Interviewer: A lone phenylalanine sits among the mostly charged and polar side chains of our site on FliS, the flagellar secretion chaperone of Salmonella typhimurium.

The target sequence is: MYTASGIKAYAQVSVESAVMSASPHQLIEMLFDGANSALVRARLFLEQGDVVAKGEALSKAINIIDNGLKAGLDQEKGGEIATNLSELYDYMIRRLLQANLRNDAQAIEEVEGLLSNIAEAWKQISPKASFQESR

The starting antibody Fv is: VH: EVQLVESGGGLVQPGGSLKLSCAASGFTLSDYAMNWVRQAPGKGLEWVARIRNKNGNYDTYYADSVKDRFTISRDDSKNTAYLQMNNLKTEDTAVYYCARGSERYELDIDYWGQGTLVTVSS VL: QTVVTQEPSLTVSPGGTVTLTCGSSTGDVSSRYLANWVQQKPGQAPRGLIGSTVDRFSGTPARFSGSLLGGKAALTLSGVQPEDEAEYYCLLISASYSVFGGGTKLTVL

Predicted structure:
Amino acid sequence: MYTASGIKAYAQVSVESAVMSASPHQLIEMLFDGANSALVRARLFLEQGDVVAKGEALSKAINIIDNGLKAGLDQEKGGEIATNLSELYDYMIRRLLQANLRNDAQAIEEVEGLLSNIAEAWKQISPKASFQESR
Amino acid sequence: EVQLVESGGGLVQPGGSLKLSCAASGFTLSDYAMNWVRQAPGKGLEWVARIRNKNGNYDTYYADSVKDRFTISRDDSKNTAYLQMNNLKTEDTAVYYCARGSERYELDIDYWGQGTLVTVSS
Amino acid sequence: QTVVTQEPSLTVSPGGTVTLTCGSSTGDVSSRYLANWVQQKPGQAPRGLIGSTVDRFSGTPARFSGSLLGGKAALTLSGVQPEDEAEYYCLLISASYSVFGGGTKLTVL
């Protein structure tokens, strides 16, 4: 579904001990967490009327989704699931670009929800870590 | 080198007032949000107030426990933030820290002063 | 009023791994807040470690990482050192207010 080479672009900004020892599965979880943080920040700034900071936060979220999550998909081995995720990420990117142009908080929340659903599904297909440790 | 130095703490009777100062050096205050956080003896941290940077129009926010009694302000020309505390109560006794917002994300708190003690006792 | 919940205390051996969590009474942290993690050693001023849930501040040792875990914010210490013995506070940030958790006392044995 994902390739290790495709998920490294964002993670290399800060080479940390967790990144150095993280599995490919954990690296994808870190990208989901980073994208979520950027979207929440965008909504907080939009709520406060800070359009410039909102735009910067949305650009970060788009970068993580486009250059991390989408670019990291293994289209050859991922089959229909990778194709469907690629299309969903494209939709999310378009939605966020529209949200940025129109200052649309509801569109940001929509993408947050989609991202959360994908992130939860990703944790559940981990054979050991997410299922065995879930409460 | 970034420094935040709190001053103005001391002993005051209930109902009294104090004004705390936070002198900043090593950075341009107008680019950063500023926060006050307090810690009662033997207790945890409690966020008290925030004042946003110039781009945030210097908007202010307060914890419910201090709203209408405390006023956060700043004088960017003096690189100093303030906390005016009125109608003080014994439960306001604490070490008061000023804390700087992050350069990357204004709402995060990345740097802390050493604190000034306020004691409210009759 | 939002209540931020942290484990009151945790124990870890030197070189071990421990994860601290931070939950909110008003819903998932991931959808409502940005989390900061703050370290405080006895008799010292607080020190910021993590901002925006996942961003390590300059000077924060690489063994500290911030993440989301099951609708909570999480701070993971990998390869814990004796000097990491401290109290760790979670700060949840929203547009109009911020709230600290009660803190987690981390003991390194």

Designer: Every structure and binding effect here comes from prediction rather than measurement. H: and L: mark the antibody's heavy and light chains, each numbered sequentially, and unprefixed residues belong to FliS.

Interviewer: So if I introduce leucine in place of H:Arg52, does binding go down?

Designer: Yes, predicted binding drops sharply. This CDR-H2 arginine forms a hydrogen bond with Gln48 and a salt bridge with Asp50. Leucine can make neither, which may explain why the candidate has no reliable docked arrangement.

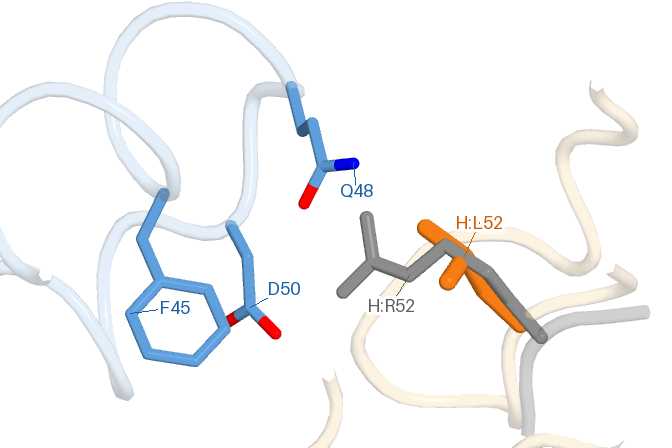
Leucine (new, orange) in place of H:Arg52 (old, gray), with target Phe45, Gln48 and Asp50 in blue. Here and below, any dashes link polar atoms that lie close in one sampled model; a bond that most other predictions lack is treated as absent in the text.

Interviewer: Say whether lysine in place of L:Ser31, with leucine in place of L:Ser52, raises binding.

Designer: It doesn't; it greatly lowers predicted binding. L:Ser31 in CDR-L1 has a backbone hydrogen bond with Arg43, while L:Ser52 in CDR-L2 has one with Ser37 and also bonds to Arg41. The mutated complex is too uncertain to read, and I can't blame either mutation alone.

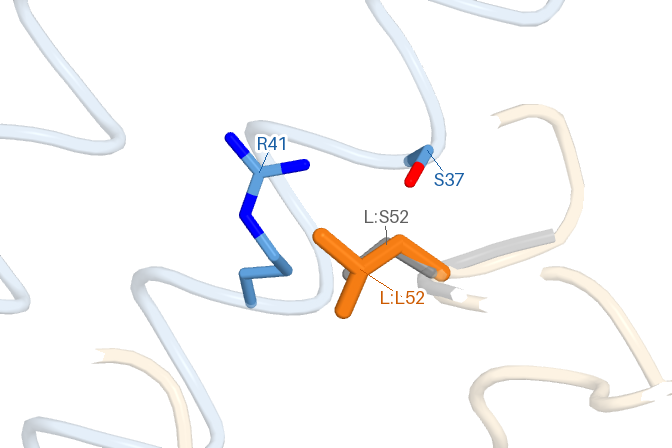
Leucine in place of L:Ser52, with target Ser37 and Arg41.

Interviewer: In which direction does glutamine in place of L:Ser52 push binding?

Designer: Nowhere; the prediction stays about level. Glutamine keeps both hydrogen bonds and leans against Arg41. Elsewhere, H:Arg104 gains a salt bridge to Glu56 while L:Asp55 loses its own to Arg41, so the changes may cancel. The starting design remains the incumbent, our best so far.

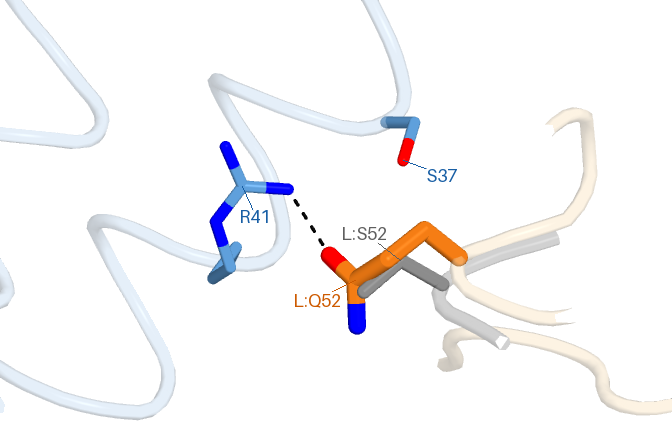
Glutamine in place of L:Ser52, with target Ser37 and Arg41.

Interviewer: If I introduce aspartate in place of H:Glu106, does binding go down?

Designer: No, it is predicted to go up. The CDR-H3 glutamate holds its negative charge near Asp50. The shorter aspartate sheds that close approach here and just grazes Phe45, probably easing repulsion. This candidate becomes the incumbent.

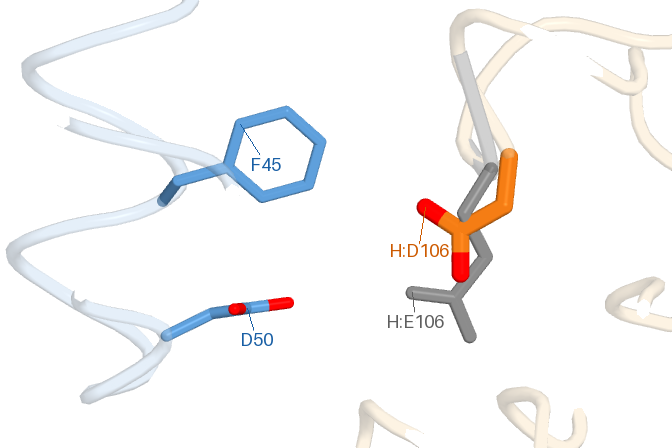
Aspartate in place of H:Glu106, with target Phe45 and Asp50.

Interviewer: Say whether glycine in place of L:Ser30 raises binding.

Designer: It does in the prediction, so the glycine is carried forward. This CDR-L1 position keeps its backbone hydrogen bond with Asn36, while L:Ala95 stops resting against Gln48. Those contacts don't explain the gain.

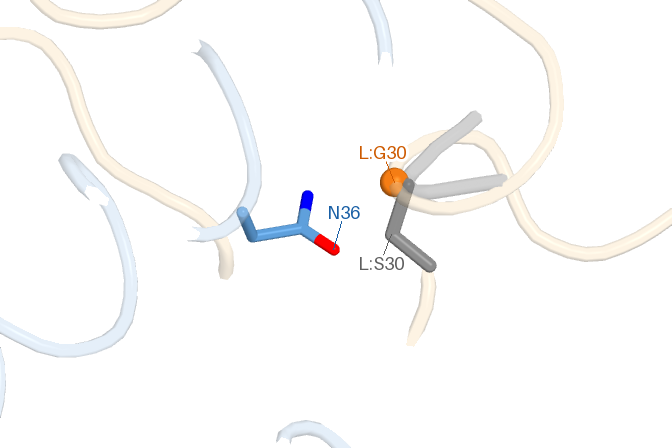
Glycine in place of L:Ser30, with target Asn36.

Interviewer: Which way does binding move with lysine in place of H:Arg104 and tyrosine in place of L:Ala95?

Designer: Steeply downward, as modelled. H:Arg104 has no stable contact in the incumbent, whereas L:Ala95 in CDR-L3 lies against Glu47 and has a backbone hydrogen bond with Gln48. The candidate has no dependable placement on FliS. Tyrosine might crowd that spot, but the two mutations' effects can't be separated.

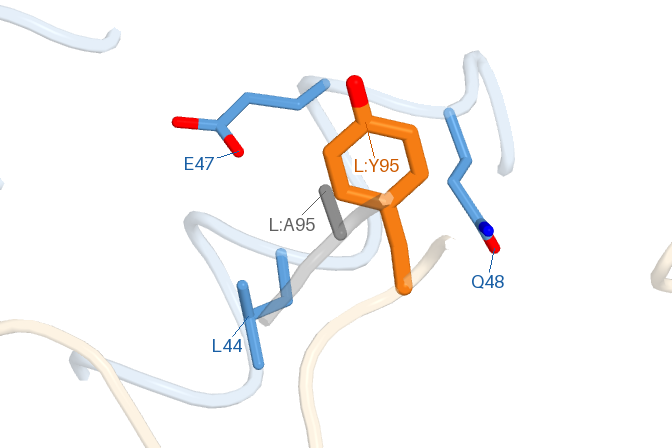
Tyrosine in place of L:Ala95, with target Leu44, Glu47 and Gln48.

Interviewer: If I put proline in place of H:Asp106 and serine back in place of L:Gly30, does binding go down?

Designer: No, computed binding rises slightly, making this the incumbent. Serine keeps the backbone bond with Asn36, and proline settles against Phe45, which aspartate only grazes. The earlier incumbent with H:Asp106 and L:Ser30 differs from this one only at H:106 and ranks lower, so proline earns the credit. Its uncharged ring plausibly suits an aromatic neighbor close to an acid.

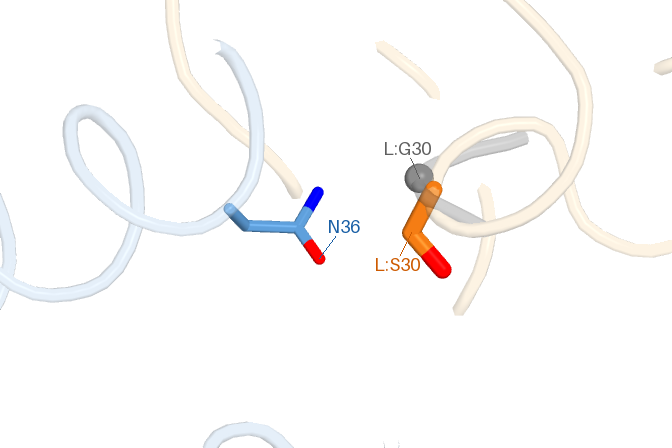
Serine in place of L:Gly30, with target Asn36.

Interviewer: Say whether tyrosine in place of L:Leu34 raises binding.

Designer: It doesn't; expected binding falls. The CDR-L1 leucine nestles among Ser37, Val40, Arg41 and Leu44. Tyrosine retains only Arg41 and Leu44, and H:Leu107 loses Leu44 as well. The larger, flatter side chain seems a poorer match for this helical surface, so leucine stays.

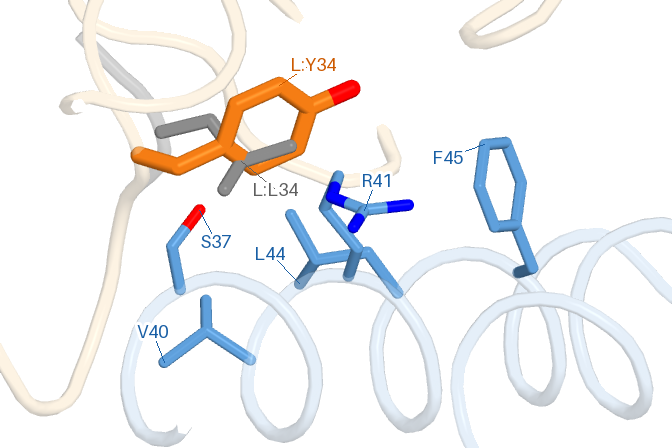
Tyrosine in place of L:Leu34, with target Ser37, Val40, Arg41, Leu44 and Phe45.

Interviewer: In which direction does proline in place of H:Arg52 push binding?

Designer: Far downward, by prediction. The bonds to Gln48 and Asp50 vanish, and proline makes no lasting contact. New salt bridges from L:Asp55 to Arg41 and Lys60 don't compensate. Since leucine also fares badly here, I infer that arginine's reach and polar tip matter.

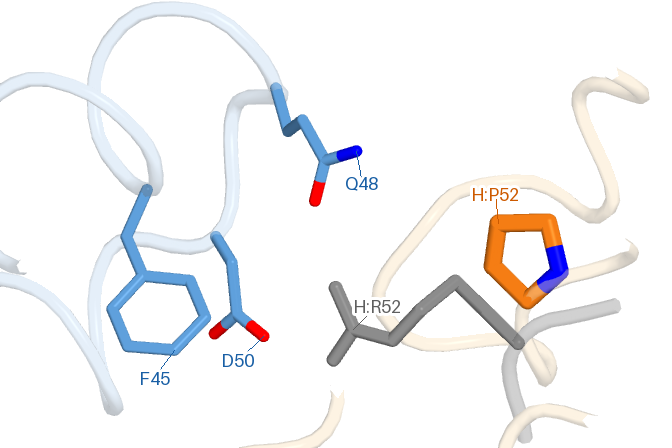
Proline in place of H:Arg52, with target Phe45, Gln48 and Asp50.

Interviewer: With glycine in place of L:Ser31 and isoleucine in place of L:Val54, does binding go down?

Designer: Yes, modelled binding drops. Glycine preserves the backbone bond with Arg43, and isoleucine in CDR-L2 keeps valine's contact with Asp33 while adding Gly34. L:Arg56 even gains a salt bridge to Glu16. The contacts leave the loss unexplained, and neither mutation is kept.

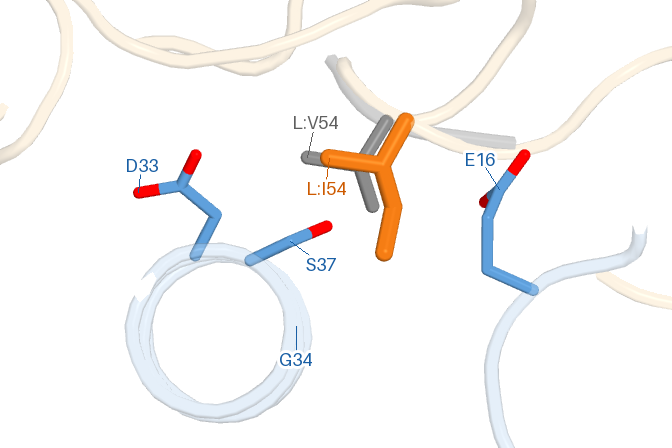
Isoleucine in place of L:Val54, with target Glu16, Asp33, Gly34 and Ser37.

Interviewer: Say whether methionine in place of L:Ser30 raises binding.

Designer: It doesn't; it lowers predicted binding. The backbone bond with Asn36 survives, but the longer side chain adds no contact of its own, and L:Asp55 now sits near the similarly charged Glu16. With glycine ahead of serine and methionine behind, this position appears to prefer small residues.

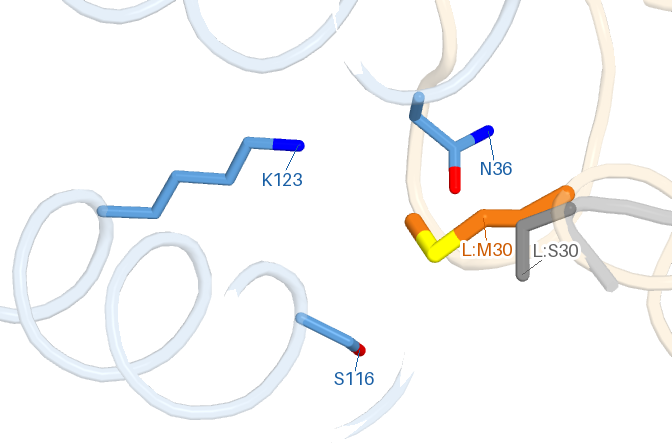
Methionine in place of L:Ser30, with target Asn36, Ser116 and Lys123.

Interviewer: Where do lysine in place of H:Ser102 and aspartate in place of H:Pro106 push binding?

Designer: Downward, as computed. Neither residue at H:102 in CDR-H3 engages FliS consistently. Aspartate keeps proline's contact with Phe45 but brings negative charge close to Asp50 again. Repulsion would fit the earlier candidates, though the lysine may contribute too.

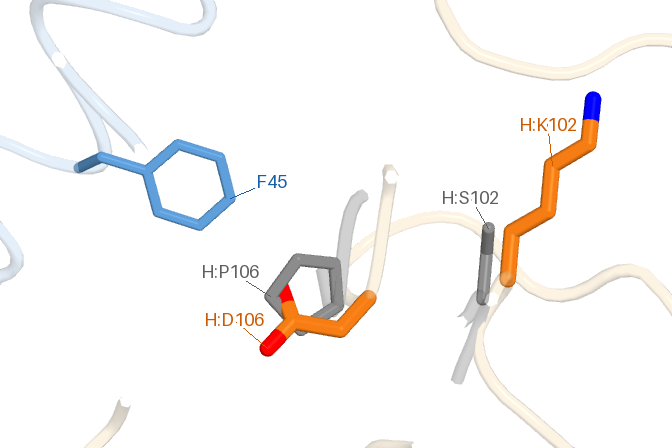
Aspartate in place of H:Pro106 and lysine in place of H:Ser102, with target Phe45.

Interviewer: So if I introduce aspartate in place of H:Arg104, does binding go down?

Designer: Yes, it is predicted to drop. In this incumbent the arginine brushes Glu56, and aspartate finds no regular partner. H:Leu107 loses Leu44, L:Leu34 loses Ser37 and H:Tyr61 loses Gln48, although L:Asp55 gains salt bridges. The cost may therefore be indirect, through looser packing.

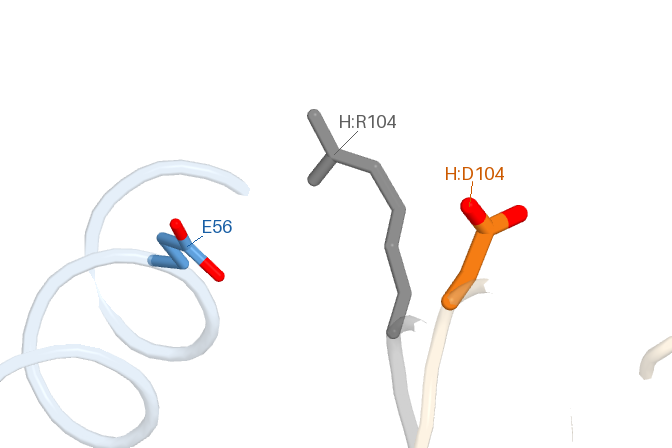
Aspartate in place of H:Arg104, with target Glu56.

Interviewer: Say whether glutamine in place of L:Thr53 raises binding.

Designer: It doesn't; predicted binding is essentially flat. Glutamine in CDR-L2 rests against Ser37, which threonine only skims, and H:Tyr105 gains hydrogen bonds to Arg41 and Lys60. However, H:Tyr61, L:Leu34 and L:Ala95 each lose some packing, perhaps offsetting that. The incumbent stands.

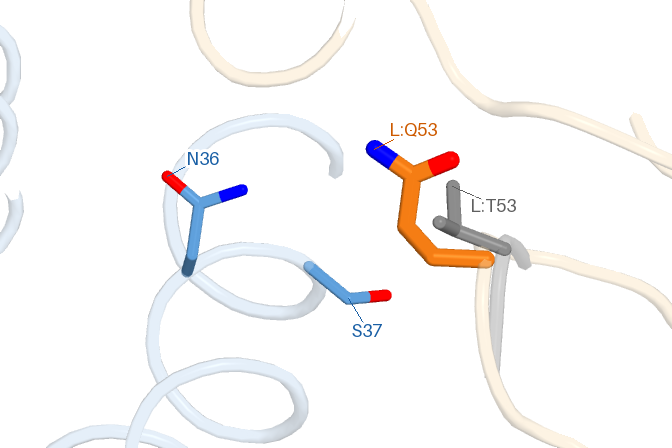
Glutamine in place of L:Thr53, with target Asn36 and Ser37.

Interviewer: Which design comes out best overall?

Designer: The one whose only net mutation is proline in place of H:Glu106. It is predicted to bind far better than the start, with moderate confidence in its interface.

Its sequence is: VH: EVQLVESGGGLVQPGGSLKLSCAASGFTLSDYAMNWVRQAPGKGLEWVARIRNKNGNYDTYYADSVKDRFTISRDDSKNTAYLQMNNLKTEDTAVYYCARGSERYPLDIDYWGQGTLVTVSS VL: QTVVTQEPSLTVSPGGTVTLTCGSSTGDVSSRYLANWVQQKPGQAPRGLIGSTVDRFSGTPARFSGSLLGGKAALTLSGVQPEDEAEYYCLLISASYSVFGGGTKLTVL

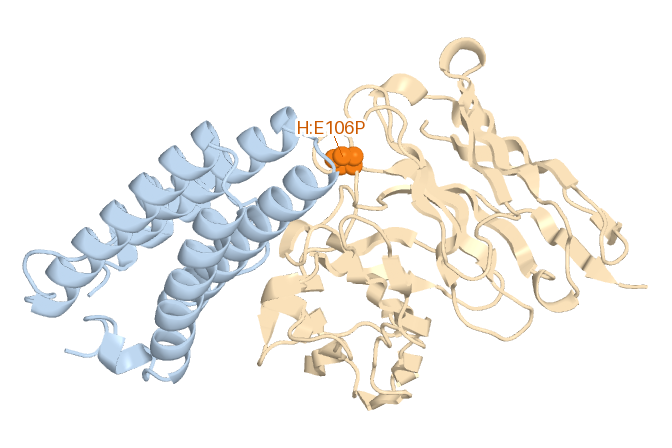
The final complex, with FliS pale blue, the antibody pale orange, and proline in place of H:Glu106 as orange spheres.

Interviewer: What does this target want from a binder?

Designer: The predictions favor arginine at H:52 to reach Gln48 and Asp50, proline at H:106 against Phe45, and leucine at L:34 along the helix from Ser37 to Leu44. H:Tyr61, H:Tyr105, H:Leu107, L:Val54, L:Leu68 and L:Ala95 supply the surrounding packing, though none is varied alone.

Light-chain positions 30, 31 and 52 contribute backbone hydrogen bonds. Small residues do best at L:30, and either serine or glutamine suits L:52. The predictions argue against removing the H:52 arginine, placing an acid at H:104 or H:106, or adding bulk at L:30 or L:34. They also suggest that new polar contacts elsewhere are a poor trade for that arginine or the central packing.